# Substitutions in a minibinder against an Imm33 domain protein

The binder covered a surface of the bacterial immunity protein Imm33 domain-containing protein where several strands presented aromatic and aliphatic side chains, bordered by loops and a helical stretch rich in aspartate and glutamate. The 63-residue minibinder laid its long second helix across this surface, with further contacts from its first helix, a strand and its loops.

Target sequence: MSTKSFKIAAENIKPLAPGRGACVATDMITVQGLPVRFMYREAPRDANDSGWAFFSGEETDDYVDDAKNLGVYDVNTIANYDPSIVDYLDAPVGSAFEKPAGNKKFVIAEED

Starting binder: EEEEEEERSPSWLEEIEEIRKSPNNTVSLGSDGRVYSKEVVLRVLETFLRYGRRRILRYLRRR

Predicted complex (target, then binder):
């Protein structure tokens, strides 16, 4: 029994980006159903880690620092919540993308 | 501890410890029924805390 009320039931998950490993995403995507507006890739630590993390852009610092608001998912699961990430999943380690307001495509996020 | 005030919240440390000491090998919440080993989940979360957390916080403060 899940403690979270996910927006997409397991039987409705399609293979949009299978076999890419685990990632981190906030409940704003999987529970509240908001689109991904910020994502980045860190170095994978093994074959089962994609290195990706996905965020709605509506989080606060305190929200992100509360572990109950985040979960570990298959990348394919997050692709079902927002298929616009799929074209970016082969980006090199270190990449970061953001989706400007009203835009369906990610652009390279500003880094320091 | 001082590092908890700046880098990590007590909630993250508690969640990682709960996973580490659980007798079950749970832990992906992948809604397609996919489950990752405890080791993979811990590694993903530790990578987030060590490296990724700063990237999201920087983004949130910049936007």
């Amino acid at each position: 029994m899940s403690t979270k009320s996910f927006k997409i039931a397991a039987e409705n998950i399609k293979p949009l980006a299978p076999g890419r490993g685990a990632c981190v995403a906030t409940d704003m995507i999987t529970v509240q159903g908001l689109p991904v507006r910020f994502m980045y890739r860190e170095a994978p630590r093994d074959a089962n880690d994609s290195g990706w993390a996905f965020f709605s852009g509506e989080e606060t610092d305190d929200y992100v620092d509360d572990a109950k608001n985040l979960g570990v998912y298959d990348v394919n699961t997050i692709a079902n919540y927002d298929p616009s990430i799929v074209d970016y999943l082969d980006a090199p380690v270190g990449s970061a993308f953001e989706k400007p307001a009203g835009n369906k495509k990610f652009v390279i996020a500003e880094e320091d | 501890e001082e590092e908890e005030e700046e880098e990590r919240s007590p909630s993250w440390l508690e969640e990682i410890e709960e996973i580490r000491k659980s007798p079950n090998n749970t832990v992906s919440l992948g809604s397609d029924g996919r489950v990752y080993s405890k080791e993979v989940v811990l590694r993903v979360l530790e990578t987030f805390l060590r490296y990724g957390r700063r990237r999201i916080l920087r983004y949130l403060r910049r936007r």

All structures, gains, losses and neutral effects described here were computed rather than measured. Each trial was built on the best design so far, called the reference, and compared with it. Substitutions always refer to the binder.

## Trial 1: W12L+R58I+Y59I

In the first helix, binder W12 hydrogen-bonded to the target's V64 backbone and lay against D65, A67 and L70. In the second, R58 paired with target D112, and Y59 covered target F38, G57 and E98. Introduced into the binder, W12L+R58I+Y59I gave a lower predicted affinity.

L12 kept only target L70, I59 kept only target F38, and I58 had no steady partner. Losing two aromatic surfaces and a salt bridge probably mattered, but their shares could not be separated.

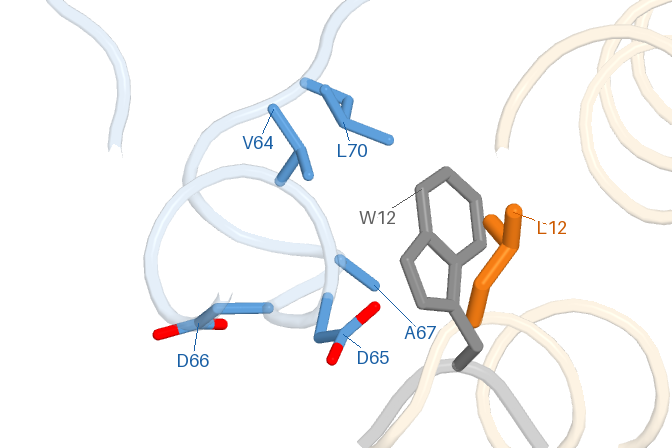
W12L near target V64, D65, A67 and L70, with the old side chain gray, the new one orange and target residues blue. The close-ups each come from a single predicted structure, whose polar contacts are dashed; the discussion ignores those that don't recur across predictions.

## Trial 2: G52Y

Binder G52, midway along the second helix, made a backbone hydrogen bond to target Y40. For this binder, G52Y hindered predicted binding.

The tyrosine reached target E42, G51, W52 and A53, but the bond to Y40 disappeared, and binder R55, Y59 and R62 each lost a contact. Glycine likely let the helix sit closer than a bulky ring allowed.

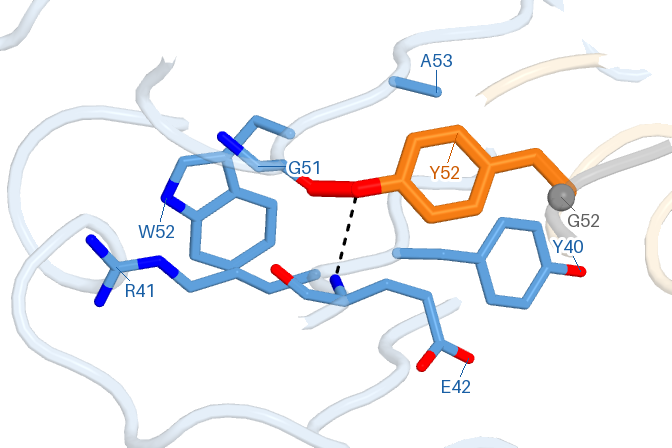
G52Y beside target Y40, E42, G51, W52 and A53.

## Trial 3: F48I+R53E+R62L

Along the second helix, F48 nestled among target V24, F55, V64 and L70, R53 paired with target D65, and R62 engaged target E98 and E110. The F48I+R53E+R62L substitutions severely compromised predicted affinity.

The binder could not be placed reliably, so there were no new contacts to interpret. A smaller hydrophobic anchor and less positive charge against an acidic surface were both plausible causes.

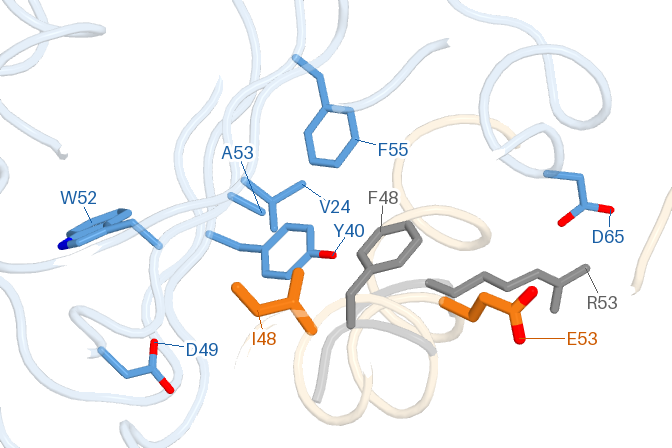
F48I and R53E with target V24, Y40, F55 and D65.

## Trial 4: R43E

Binder R43, early in the second helix, leaned on target R45 and formed a salt bridge with target D46. With R43E, the binder's modelled hold on the target was about unchanged, and the starting design remained the reference.

The glutamate still touched target R45, though it now sat near the like charges of D46 and D49. That salt bridge apparently contributed little, as is common for pairs that water can reach.

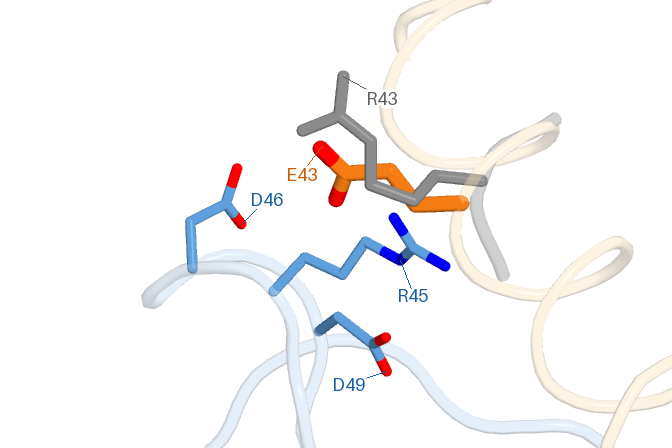
R43E next to target R45, D46 and D49.

## Trial 5: V40S

Binder V40, near the start of the second helix, rested against target loop residue N48. Bottom line on V40S: improved predicted binding, and a new reference.

The serine hydrogen-bonded to target D46 and N48. A small hydroxyl probably suited this polar loop better than valine, which could cover its polar groups but offer them no partner.

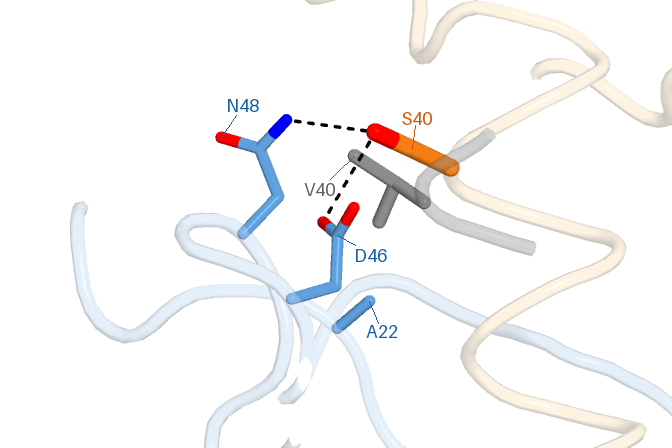
V40S with target A22, D46 and N48.

## Trial 6: L60I

Binder L60, late in the second helix, lay against target loop residues E59 and T60. Introduced into the reference, L60I produced a loss in predicted binding.

Isoleucine kept both neighbors and added target D61, while distant binder Y36 lost its contacts with target G21. The local contacts did not explain the decline.

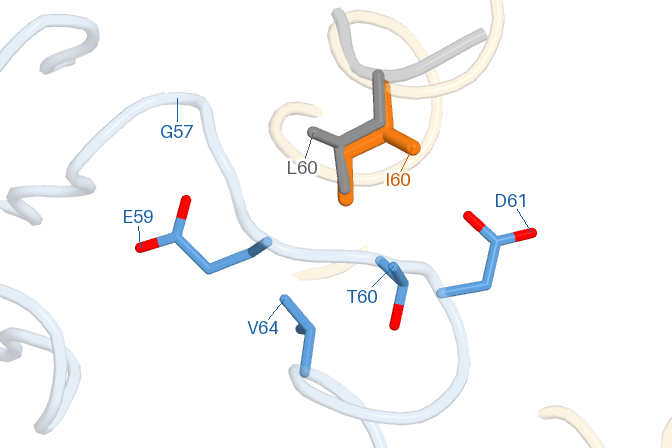
L60I beside target E59, T60 and D61.

## Trial 7: Y59A

The ring of binder Y59 spanned target F38, G57 and E98. Placed in the binder, Y59A gave a reduced computed affinity.

Alanine touched only target F38, just as isoleucine had in trial 1. This time the change stood alone, suggesting that the reach and broad face of tyrosine were useful here.

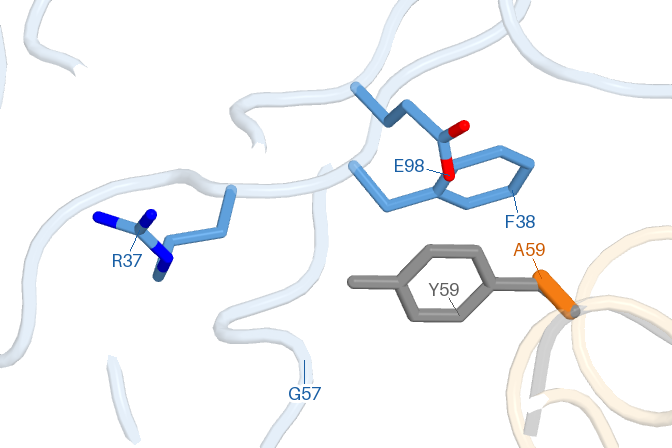
Y59A with target R37, F38, G57 and E98.

## Trial 8: E15L+T47N+L60I

Binder E15, in the first helix, touched target A67 and K68 and sat near the like charge of D66. In the second helix, T47 met target R45, and L60 met target E59 and T60. For this binder, E15L+T47N+L60I was predicted to hinder binding.

L15 kept only target A67, N47 hydrogen-bonded to target R45 and the A43 backbone, and I60 retained leucine's neighbors. Binder Y36 again lost target G21. Since L60I alone had already hurt this reference, the other two substitutions could not be judged.

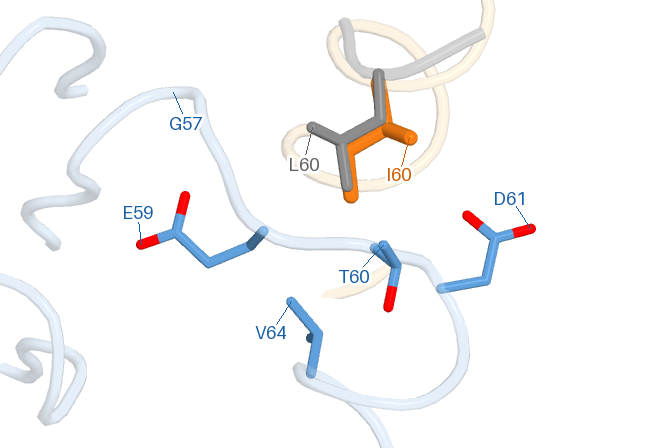
L60I near target G57, E59, T60 and V64.

## Trial 9: G30P

Binder G30, in the loop after the first strand, had no lasting contact with the target. The G30P substitution boosted predicted affinity and joined V40S in the reference.

Proline settled against target S2 and F6, extending the interface onto the target's N-terminal segment. Its ring likely supplied a nonpolar surface for the phenylalanine, and it may also have stiffened the loop, reducing the cost of ordering it.

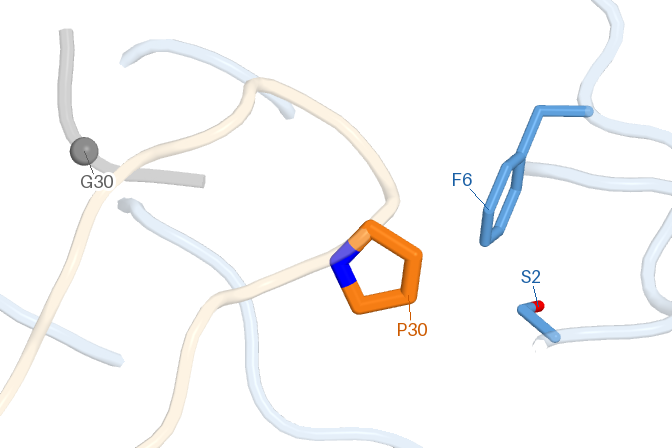
G30P with target S2 and F6, the old binder overlaid on the new pose.

## Trial 10: L29N+S40K+F48I

Binder L29, in the first strand, touched target V72 and Y73. S40 bonded to target D46 and N48, and F48 sat among target V24, F55, V64 and L70. With L29N+S40K+F48I, the modelled hold loosened sharply.

N29 bonded to the target's V72 backbone and stayed against Y73, while K40 traded serine's hydrogen bonds for a salt bridge to target D46. I48 touched target V24 and Y40 but lost the rest of the hydrophobic patch. Its presence in this large loss and in trial 3 made F48I a strong suspect, though it was never isolated.

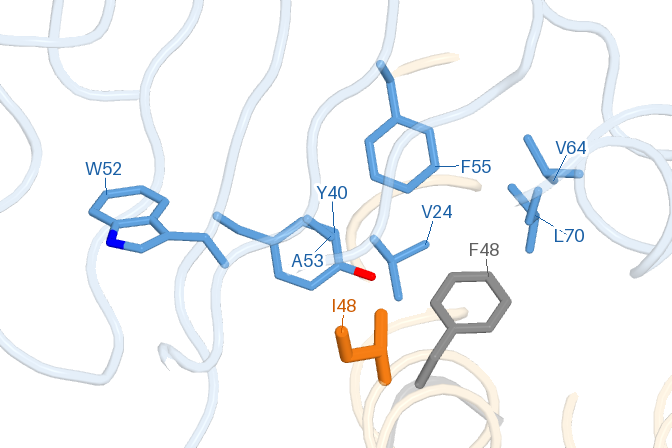
F48I among target V24, Y40, F55, V64 and L70.

## Trial 11: L60I

In the reference carrying G30P, binder L60 still rested on target E59 and T60. Bottom line on L60I here: predicted binding was essentially unaffected, and leucine stayed.

Isoleucine held the same partners, and binder Y51 picked up target R45. The penalty from trial 6 did not recur, so it may have depended on the surrounding design.

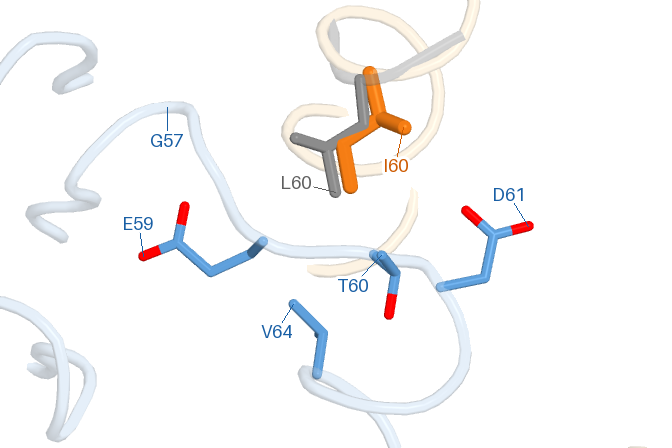
L60I against target E59 and T60, with D61 nearby.

## Trial 12: R55Y+R61K

Binder R55, in the second helix, lay on target Y40, bonded to the target's R41 and G94 backbones, and paired with its E42 and E111. Binder R61 paired with target D61. Introduced into the reference, R55Y+R61K produced no net change in predicted binding and was not kept.

Y55 covered target F38 and Y40 and hydrogen-bonded to E42, whereas K61 found no stable partner. Aromatic packing may have offset the lost polar contacts.

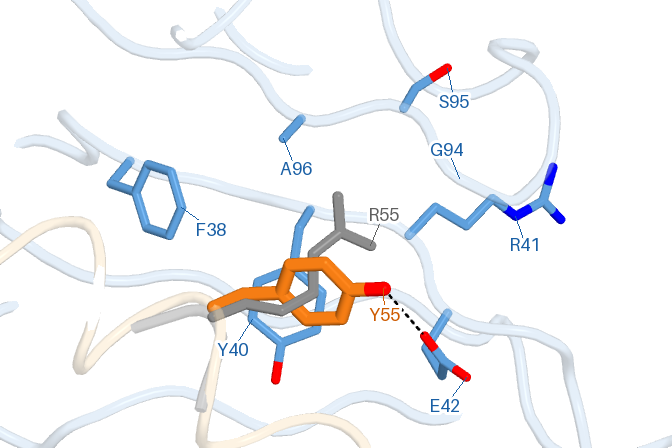
R55Y with target F38, Y40, R41, E42 and G94.

## Trial 13: R62H

Binder R62, at the end of the second helix, only grazed target E110 in this reference. Introduced into the binder, R62H left computed affinity about the same and was not carried forward.

Histidine made no persistent contact. There was apparently little to lose at this peripheral position.

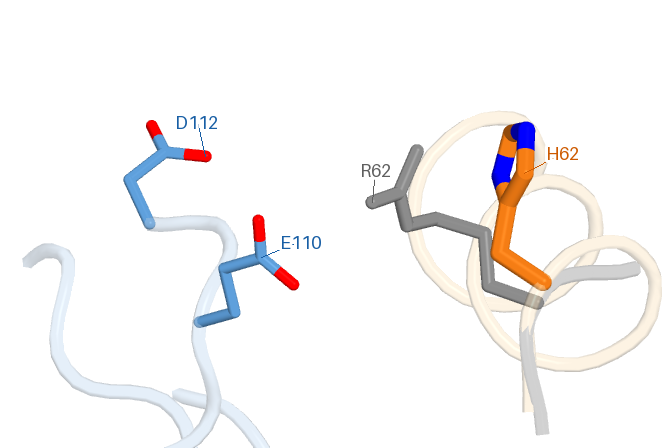
R62H near target E110 and D112.

## Trial 14: I56K

Binder I56, in the second helix, fitted against target F38, F55 and V64. For this binder, I56K hindered modelled binding.

Lysine kept those neighbors and reached target E59, while binder R43 and Y59 lost contacts. The likely cost was stripping water from a charged group among nonpolar side chains, which a nearby glutamate did not appear to repay.

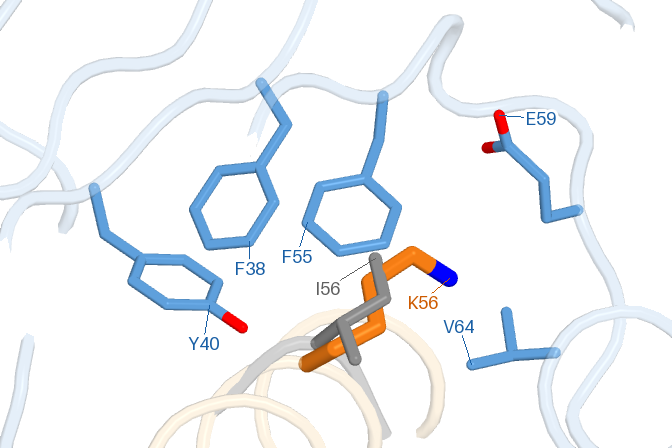
I56K among target F38, F55, E59 and V64.

## Trial 15: W12H+S31A+R43N

Binder W12 bonded to the target's V64 backbone and touched D65, A67 and L70. Binder loop residue S31 met target F6 and Y73, and R43 lay on target R45 while pairing with D46. The W12H+S31A+R43N substitutions boosted predicted affinity, and all three entered the reference.

H12 preserved tryptophan's contacts, including the hydrogen bond that leucine had lost in trial 1. A31 kept both aromatic neighbors, and N43 replaced the salt bridge with a hydrogen bond to target D46. Alanine may have suited the aromatic surroundings better, but no single substitution could be credited.

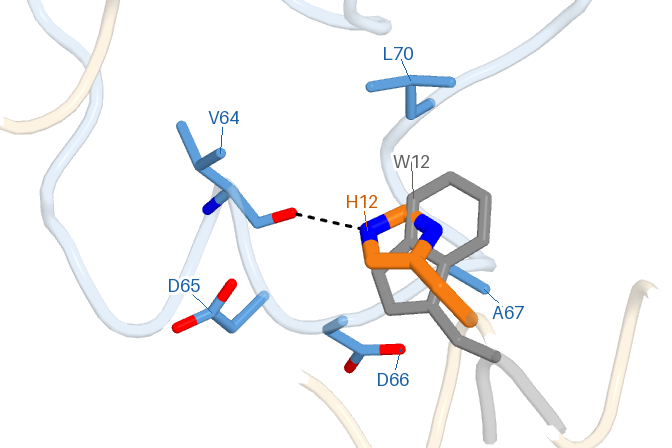
W12H beside target V64, D65, A67 and L70.

## Trial 16: L60I

Binder L60 again contacted target E59 and T60 in the updated reference. With L60I, the predicted hold was about unchanged, so leucine was retained.

Isoleucine touched the same residues. The two isomers appeared interchangeable in this background, as in trial 11.

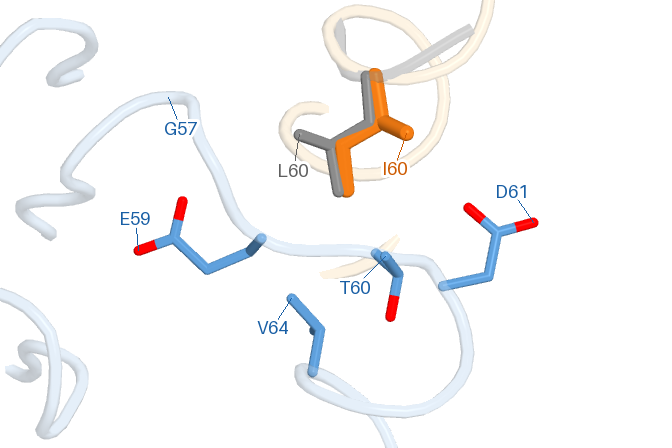
L60I with target G57, E59, T60, D61 and V64.

## Trial 17: R34T

Binder R34, in the second strand, lay against target D74. Bottom line on R34T: computed binding was largely unaffected, and the reference stood.

Threonine maintained the contact, suggesting that neither the length nor the charge of arginine was essential here.

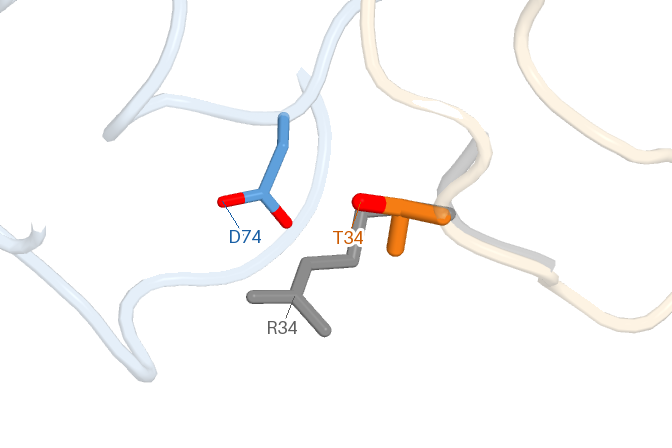
R34T next to target D74.

## Trial 18: E18R+T47N

Binder E18, in the first helix, had no regular target partner, while T47 now touched target E42. Introduced into the reference, E18R+T47N produced a gain in predicted binding, and both substitutions were kept.

N47 lay against target R45 and hydrogen-bonded to the target's A43 backbone and D49. R18 stayed out of contact. The amide plausibly suited this polar loop, although extra positive charge could also have favored the acidic target from a distance. T47N had been part of a losing combination in trial 8, so its own contribution remained uncertain.

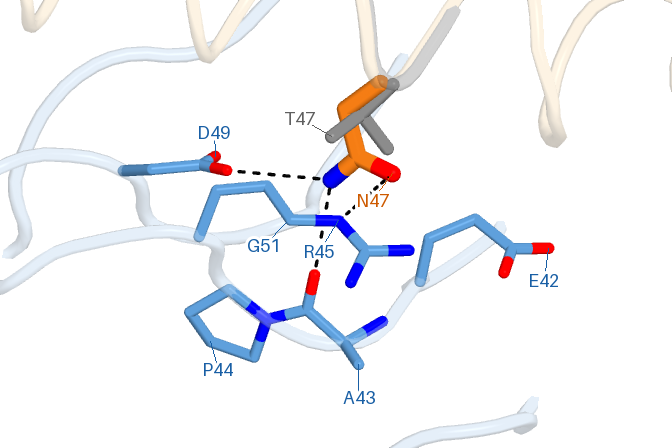
T47N with target E42, A43, R45 and D49.

## Trial 19: N47S+R55A+R62V

Binder N47 engaged target A43, R45 and D49. R55 lay on target Y40, bonded to the target's R41 and G94 backbones, and paired with its E42 and E110. Binder R62 now paired with target E98. Placed in the binder, N47S+R55A+R62V gave a far lower predicted affinity.

S47 only brushed the target loop, A55 kept just target Y40, and V62 had no steady partner. Since position 62 had tolerated histidine, the polar contacts lost at 47 and 55 were the likelier causes, though neither was tested alone.

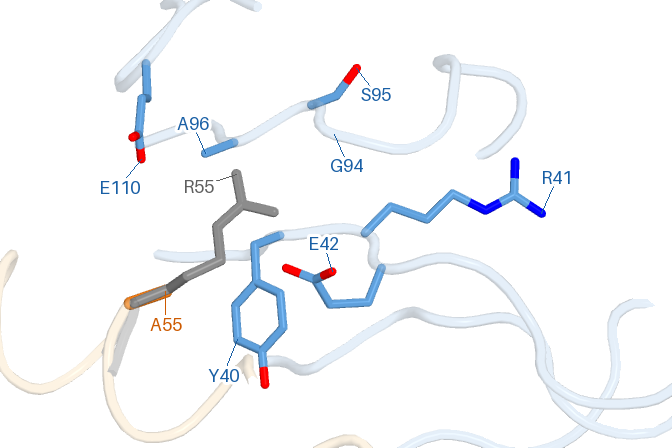
R55A with target Y40, R41, E42, G94 and E110.

## The final design

The best design was the reference from trial 18, carrying W12H+E18R+G30P+S31A+V40S+R43N+T47N. Its predicted binding was far better than that of the starting design, and its interface was modelled with confidence.

Final binder: EEEEEEERSPSHLEEIERIRKSPNNTVSLPADGRVYSKESVLNVLENFLRYGRRRILRYLRRR

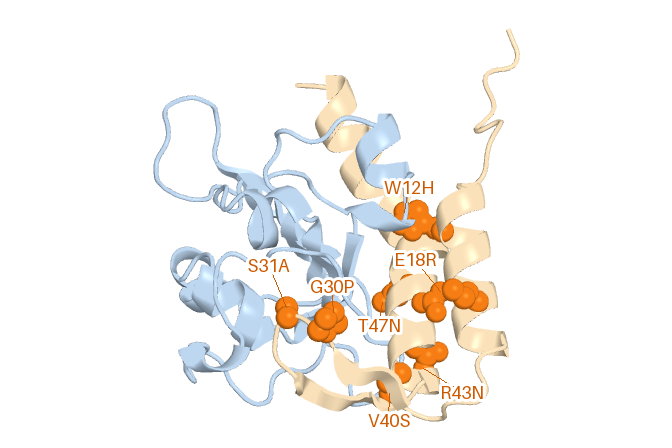
The whole final complex, with the target pale blue, the binder pale orange and side chains that differ from the start as orange spheres.

## What this target wants from a binder

The predictions favored a helix with a closely fitted nonpolar face. Binder F48 and I56 together covered target V24, F38, F55, V64 and L70, G52 left room beside target Y40, and Y59 spread its ring over target F38, G57 and E98. Single substitutions argued against bulk at 52, a positive charge at 56 and a small side chain at 59. The case for phenylalanine at 48 rested on combined substitutions.

Around that core, the favored designs offered neutral hydrogen-bonding side chains, S40, N43 and N47, to the target loop from A43 to D49. They set the small nonpolar P30 and A31 against target F6, and kept a ring able to donate a hydrogen bond at binder position 12. Only V40S and G30P improved predicted binding on their own.

Although the target surface was acidic, arginine appeared dispensable at binder positions 34, 43, 61 and 62. Position 55 seemed to prefer a large side chain, arginine or tyrosine, that could both cover target Y40 and bond to target E42. Above all, the predictions favored keeping large side chains at binder positions 48 and 55, since every combination that shrank either one fared far worse.